The starting design is an antibody Fv set against a DUF2007 domain-containing protein from an unclassified Chloroflexota bacterium.

Target: MARDWVVVRVAPDQLIAEMWVDLLRQEGVPALIKPSDAVSFMGTSALSCRVLVPQERLEEAEALLADQFGDDEATAP

Starting design: VH: EVQLVESGGGLVQPGGSLRLSCAASGFTVKYNYIHWVRQAPGKGLEWVASILSFSSSTYYADSVKGRFTISADTSKNTAYLQMNSLRAEDTAVYYCARTKSPDPYRPALAYWGQGTLVTVSS VL: DIQMTQSPSSLSASVGDRVTITCRASQSIDDNLAWYQQKPGKAPKLLIYSASKLQSGVPSRFSGSRSGTDFTLTISSLQPEDFATYYCQQTYSTPWTFGEGTKVEIK

Numbering is sequential along each chain. Binder residues are marked VH or VL, and unmarked residues are the target's. All structures and outcomes here are computed, and none is measured by experiment.

VH makes most of the contacts. VH Leu52 and VH Phe54 cover helical Leu15 and Met19, VH Tyr31 lies across Met19, Asp22, Leu23, Gln68 and Phe69, and VH Lys30 forms a salt bridge with Asp22. CDR-H3 reaches Asp13, Phe69 and Ala74, while VL Tyr49 hydrogen-bonds to Glu73. This design is the first reference, and each trial mutates whichever reference is current.

## Trial 1: VH 27 and 28

VH F27R replaces a phenylalanine with no steady target contact, and VH T28R a threonine hydrogen-bonded to Gln68. The variant is superior by the score and becomes the reference. In a shifted pose, VH Arg27 hydrogen-bonds to the backbone of Asp67, Gln68 and Gly70, while VH Arg28 reaches Gln26 and forms a salt bridge with Glu27. Long, positive side chains probably suit the acids and the carbonyls at this helix end.

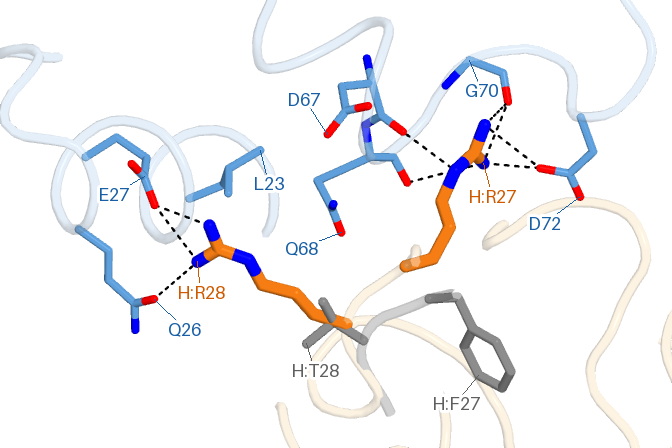
VH F27R and T28R near Gln26, Glu27, Asp67 and Gln68, with old side chains gray, new ones orange and target residues blue. Here and below, any dashes link polar atoms that lie close in one sampled model; the text follows the consensus of the predictions, so the two can differ.

## Trial 2: VH 98 and VL 56

VH R98A removes an arginine with no steady contact, and VL S56T replaces a serine resting on Glu73. The result is a poorer predicted binder. Neither new residue holds the target, so the cost may lie in the lost Glu73 contact or in reduced positive charge.

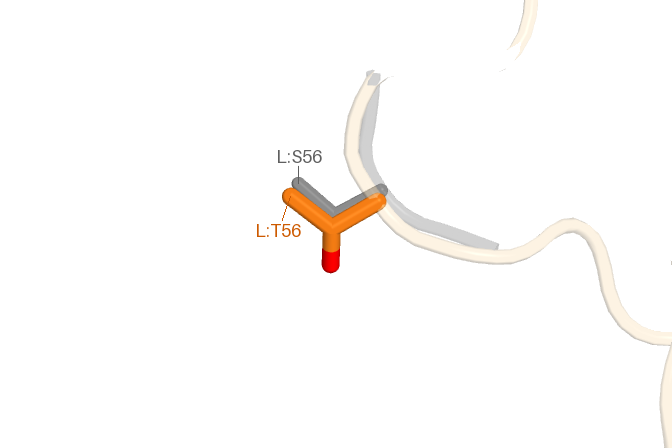
VL S56T, with the old binder laid onto the new pose and no target residue close enough to draw.

## Trial 3: VH 105 and 111

VH Y105K and Y111R replace tyrosines that hydrogen-bond to acids, the former to Asp13 and the latter to Asp72 and Glu73. The score rates this variant superior, and both mutations carry forward. VH Arg111 forms a salt bridge with Asp72, VH Lys105 has no steady partner in this model, and VH Tyr31 gains a bond to Gln26. Charge complementarity is the likely benefit.

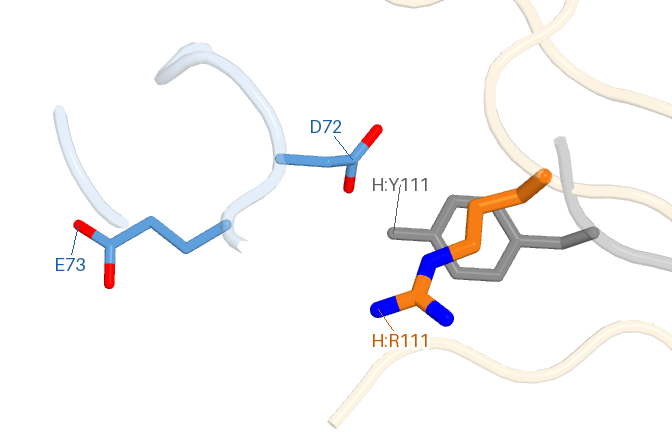
VH Y111R beside Asp72 and Glu73.

## Trial 4: VH 31, 52, 55 and 103

VH Y31W replaces the tyrosine that lies on Met19, Leu23 and Phe69 and bonds to Asp22 and Gln26. VH L52I, S55D and D103S alter residues that only graze Leu15, Ile16 or Met19. Predicted binding is far poorer. No reliable pose emerges, so contacts cannot identify the cause.

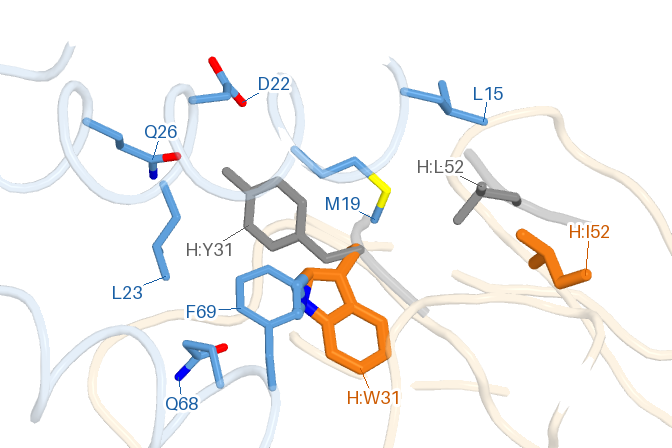
VH Y31W and L52I with Leu15, Met19, Asp22, Leu23 and Phe69.

## Trial 5: VH 32, 102, 103 and VL 56

VH N32H and D103S replace residues that brush Gln68 and Ile16, respectively. VH P102I changes a proline lying on Met19 and Phe69, and VL S56A a serine touching Glu73 and Ala74. This better predicted binder becomes the reference, with all four mutations kept.

VH His32 bonds to the Gln68 backbone and packs against Phe69, VH Ile102 rests on Gly70 and Asp71, and VL Ala56 meets Ala74. VH Lys100 gains a salt bridge to Asp71, although VH Arg111 loses its bridge to Asp72. VH Ser103 makes no steady contact, but shedding an acid may help against an acidic target. No single mutation can be credited.

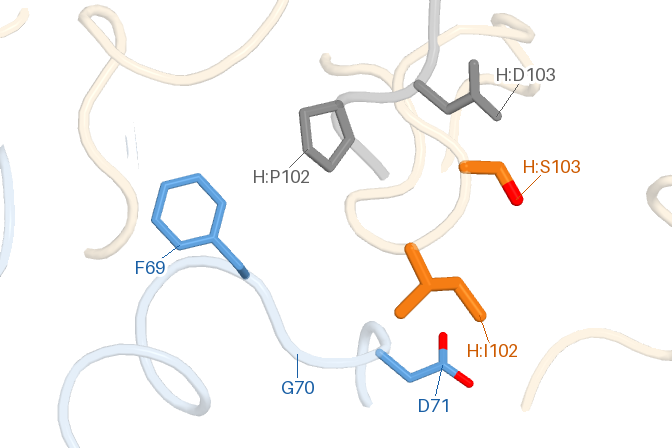
VH P102I and D103S near Phe69, Gly70 and Asp71, with the old binder laid onto the new pose.

## Trial 6: VH 28 and VL 55

VH R28I replaces the arginine linking Gln26, Glu27 and Gln68, and VL Q55N shortens a residue at the fringe of Asp72 and Glu73. By the score, the variant is far inferior. VH Ile28 only grazes Gln68, and VL Asn55 has no steady contact. As the pose shifts, VH Arg27 turns to Glu27 and gives up its bonds to Asp67 and Gly70, suggesting that one arginine cannot serve both sites.

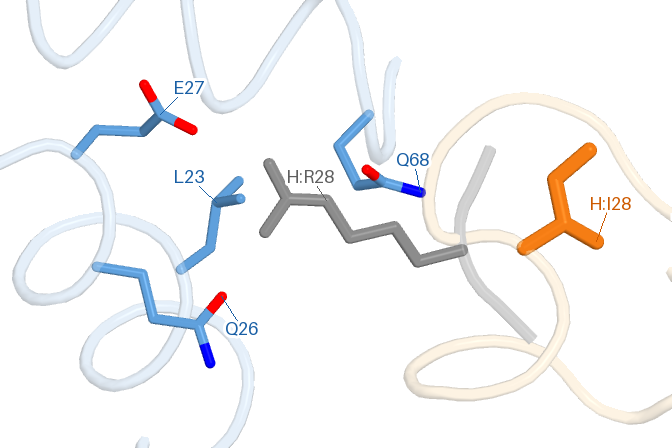
VH R28I with Leu23, Gln26, Glu27 and Gln68.

## Trial 7: VH 28 and 55

VH R28N shortens the same arginine, while VH S55R lengthens a serine just touching Leu15. The pair gives a poorer predicted binder. VH Asn28 keeps only its backbone bond to Gln68. VH Arg55 packs on Leu15 and pairs with Glu18, which apparently does not make up for losing Gln26 and Glu27.

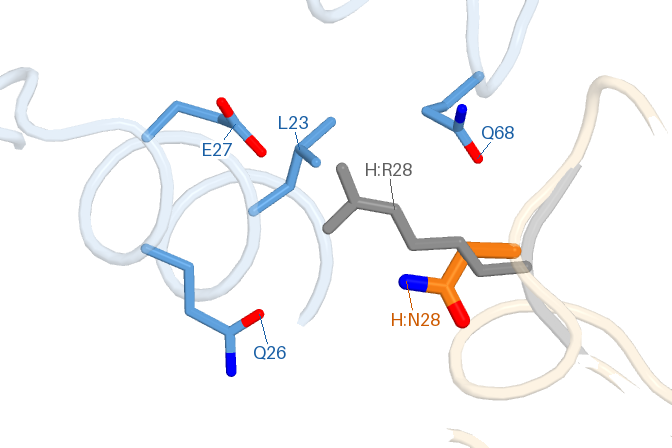
VH R28N with Leu23, Gln26, Glu27 and Gln68.

## Trial 8: VH 54 and 101

VH F54V replaces the ring covering Leu15, Glu18, Met19 and Asp22. VH S101T alters a serine that touches Phe69 and bonds through its backbone to Asp72. The score finds this variant far inferior. VH Val54 reaches only Met19, and VH Thr101 trades the Asp72 bond for one to Gly70. Lost coverage of the helix is the likelier cause.

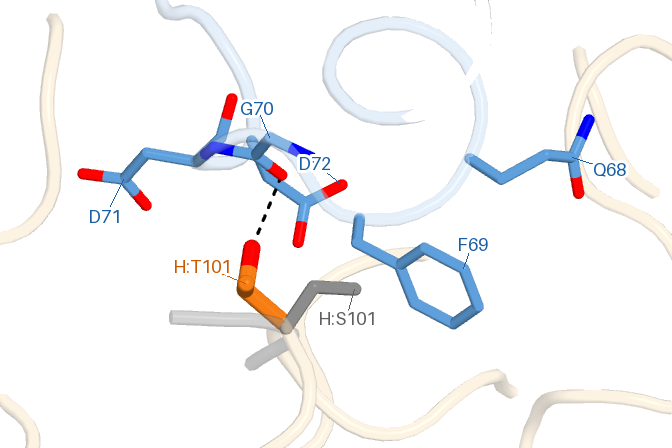
VH S101T near Phe69, Gly70 and Asp72.

## Trial 9: VH 32 and 100

VH H32Y changes the histidine on Gln68 and Phe69, and VH K100R the lysine paired with Asp71. Predicted binding is poorer. Both new residues keep the polar contacts, but VH Tyr32 does not pack on Phe69, and the backbone bond from VH Gly26 to Gln68 disappears. The larger side chains may fit less closely.

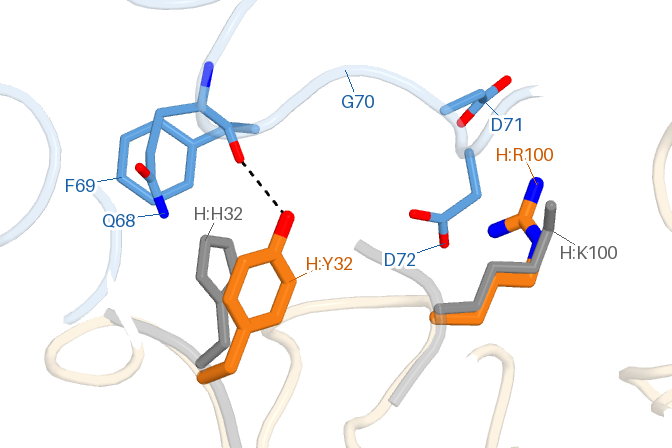
VH H32Y and K100R with Gln68, Phe69 and Asp71.

## Trial 10: VH 27 and 32

VH R27F removes an arginine that now bonds to the Asp67 and Gly70 backbone and pairs with Asp72. VH H32Y again replaces the histidine on Gln68 and Phe69. This is a far poorer predicted binder. VH Phe27 only skims Gln68, the pose shifts, and VH Lys100 loses Asp71. VH Tyr32 reaches Phe69 and Asp72, but that seemingly cannot replace the arginine's polar network.

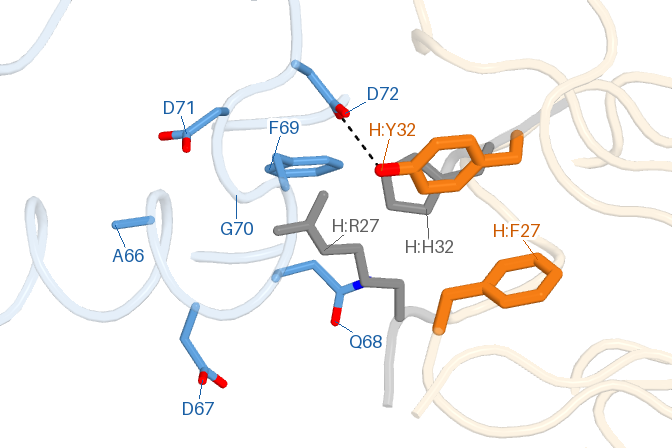
VH R27F and H32Y with Asp67, Gln68, Phe69, Gly70 and Asp72.

## Trial 11: VH 32 and 100

VH H32F swaps the ring bonded to Gln68 for a nonpolar one, and VH K100S removes the partner of Asp71. The variant scores as inferior. VH Phe32 merely brushes Gln68, and VH Ser100 hardly reaches Asp72. Either the lost hydrogen bond or the lost salt bridge could be responsible.

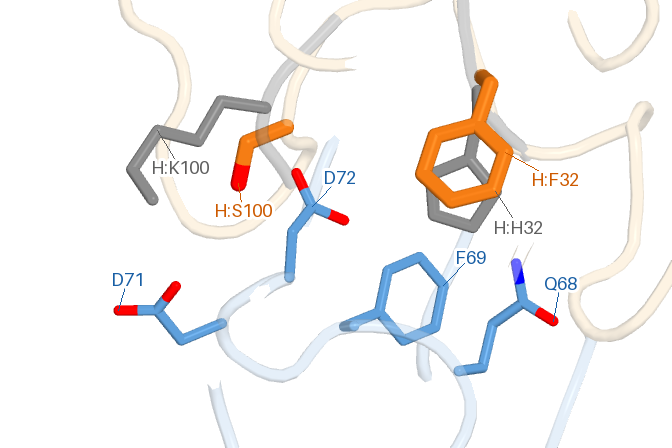
VH H32F and K100S with Gln68, Phe69, Asp71 and Asp72.

## Trial 12: VH 28 and 32

VH R28T replaces the partner of Gln26 and Glu27, and VH H32I the histidine against Gln68 and Phe69. Together they are far inferior by the score. VH Thr28 retains just its backbone bond, and VH Ile32 barely meets Gln68. The pose moves and bonds to Asp67 and Asp71 go too, suggesting that these contacts support one another.

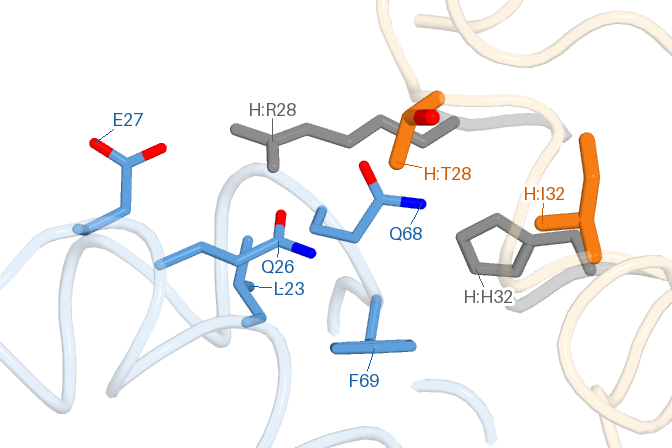
VH R28T and H32I with Gln26, Glu27, Gln68 and Phe69.

## Trial 13: VH 28 and 55

VH R28G strips away the side chain reaching Gln26 and Glu27, and VH S55L enlarges the serine near Leu15. Predicted binding is much poorer. VH Leu55 packs on Leu15 and VH Gly28 keeps the backbone bond to Gln68, but the pose shifts and VH Arg27 loses Gly70 and Asp72. VH Arg28 probably helps position its neighbor.

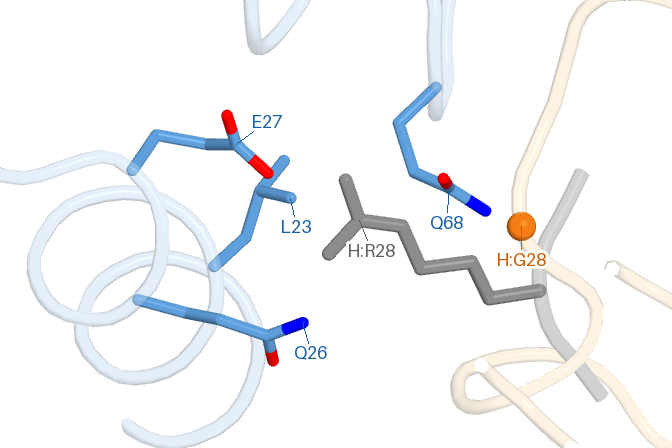
VH R28G with Leu23, Gln26, Glu27 and Gln68.

## Trial 14: VH 98 and VL 55

VH R98Y replaces an arginine that now pairs with Asp72, and VL Q55R a glutamine grazing Asp72 and Glu73. The outcome is inferior by the score. In a shifted pose, VH Tyr98 scarcely touches Asp72, and VL Arg55 lies on Ala74 without a salt bridge. Net charge is unchanged, so its placement appears to matter.

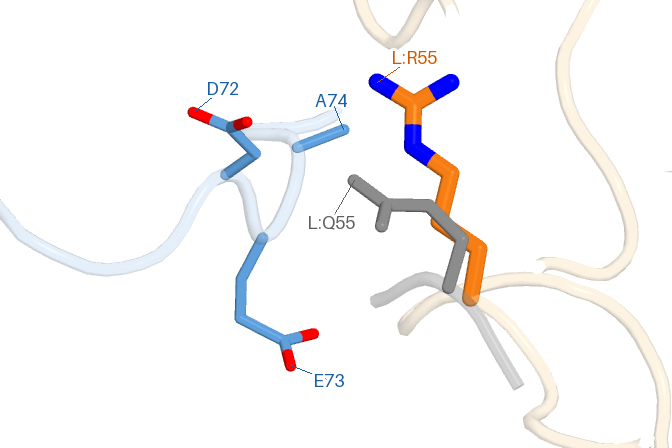
VL Q55R near Asp72, Glu73 and Ala74.

## Trial 15: VH 27 and 32

VH R27F and H32N restore the starting residues where arginine holds Asp67, Gly70 and Asp72 and histidine holds Gln68 and Phe69. The variant is a far poorer predicted binder. Both replacements only graze Gln68, the pose shifts, and VH Arg98 and VH Lys100 lose their salt bridges. CDR-H1 may therefore help align CDR-H3 with the acidic loop.

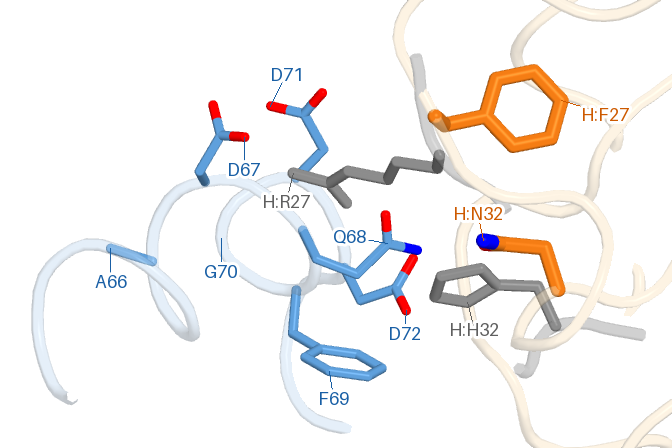
VH R27F and H32N with Asp67, Gln68, Phe69, Gly70 and Asp72.

## Trial 16: VH 27, 52, 55 and 111

VH R27S shortens the arginine spanning Asp67 to Asp72, and VH R111Y replaces one bonded to the Glu73 backbone. VH L52E and S55T alter light contacts around Leu15 and Met19. The score puts this variant far below the reference. The pose shifts, leaving VH Ser27 and VH Glu52 with only glancing contacts, while VH Thr55 meets Leu15 and VH Tyr111 bonds to Asp71. Removing positive charges while adding an acid probably works against this surface.

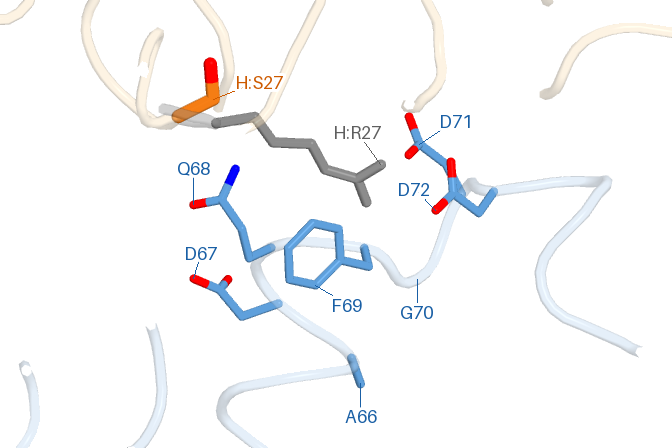
VH R27S with Asp67, Gln68, Gly70 and Asp72.

## Trial 17: VH 27 and 31

VH R27Q neutralizes a partner of Asp72, and VH Y31W enlarges the ring bonded to Asp22, Gln26 and the Leu23 backbone. A far poorer predicted binder results. VH Gln27 bonds to the Asp67 and Gln68 backbone but misses Gly70 and Asp72. VH Trp31 keeps the packing but bonds only to Asp22, and VH Arg28 loses Glu27. Packing alone seems insufficient here.

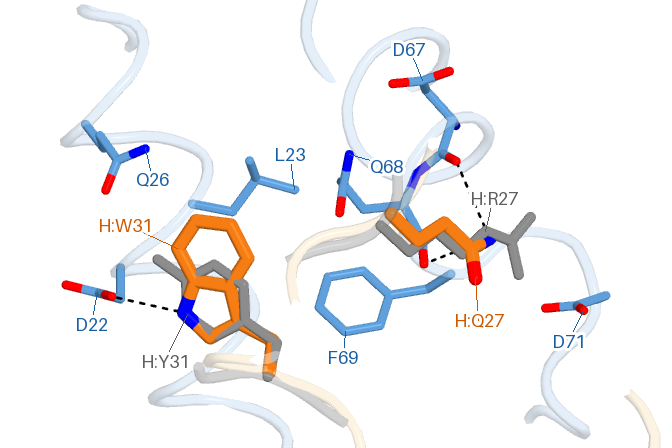
VH R27Q and Y31W with Asp22, Leu23, Gln26, Asp67 and Gln68.

## Trial 18: VH 31 and 98

VH Y31T removes the ring lying across Met19, Leu23 and Phe69, and VH R98K changes the arginine paired with Asp72. The variant is far inferior by the score. It has no dependable pose to inspect. Since lysine preserves the charge, the missing tyrosine is the stronger suspect.

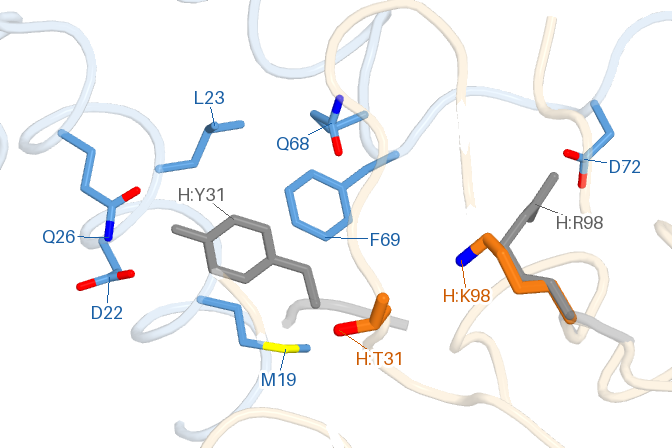
VH Y31T and R98K near Met19, Leu23, Phe69 and Asp72, with the variant laid onto the earlier design's pose.

## What the target wants

The best design is that of trial 5, a far better predicted binder than the start, with a confidently modelled interface. It carries VH F27R, T28R, N32H, P102I, D103S, Y105K and Y111R, plus VL S56A.

Final design: VH: EVQLVESGGGLVQPGGSLRLSCAASGRRVKYHYIHWVRQAPGKGLEWVASILSFSSSTYYADSVKGRFTISADTSKNTAYLQMNSLRAEDTAVYYCARTKSISPKRPALARWGQGTLVTVSS VL: DIQMTQSPSSLSASVGDRVTITCRASQSIDDNLAWYQQKPGKAPKLLIYSASKLQAGVPSRFSGSRSGTDFTLTISSLQPEDFATYYCQQTYSTPWTFGEGTKVEIK

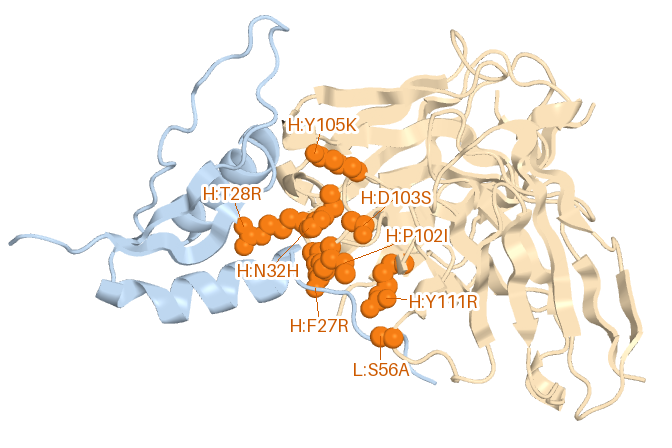
The whole final complex, with the target pale blue, the binder pale orange and side chains that differ from the start as orange spheres.

The predictions favor aromatic cover on the helical face, surrounded by well-placed positive charge. VH Phe54 spans Leu15 to Asp22, and VH Tyr31 combines packing on Met19, Leu23 and Phe69 with hydrogen bonds. Arginine is preferred at VH 27, for the Asp67 and Gly70 backbone and Asp72, and at VH 28, for Gln26 and Glu27. At VH 32, histidine offers a compact ring that both bonds to Gln68 and touches Phe69.

In the final model, VH Lys30, Arg98, Lys100 and Lys105 pair with Asp22, Asp72, Asp71 and Asp13, respectively, and VH Arg111 holds the Glu73 backbone. The predictions discourage neutralizing the CDR-H1 arginines, replacing VH Tyr31, shrinking VH Phe54, or giving up an established salt bridge for contacts at the rim. Because every trial combines mutations, these preferences are inferred from patterns, and are best supported at VH 27 and 28.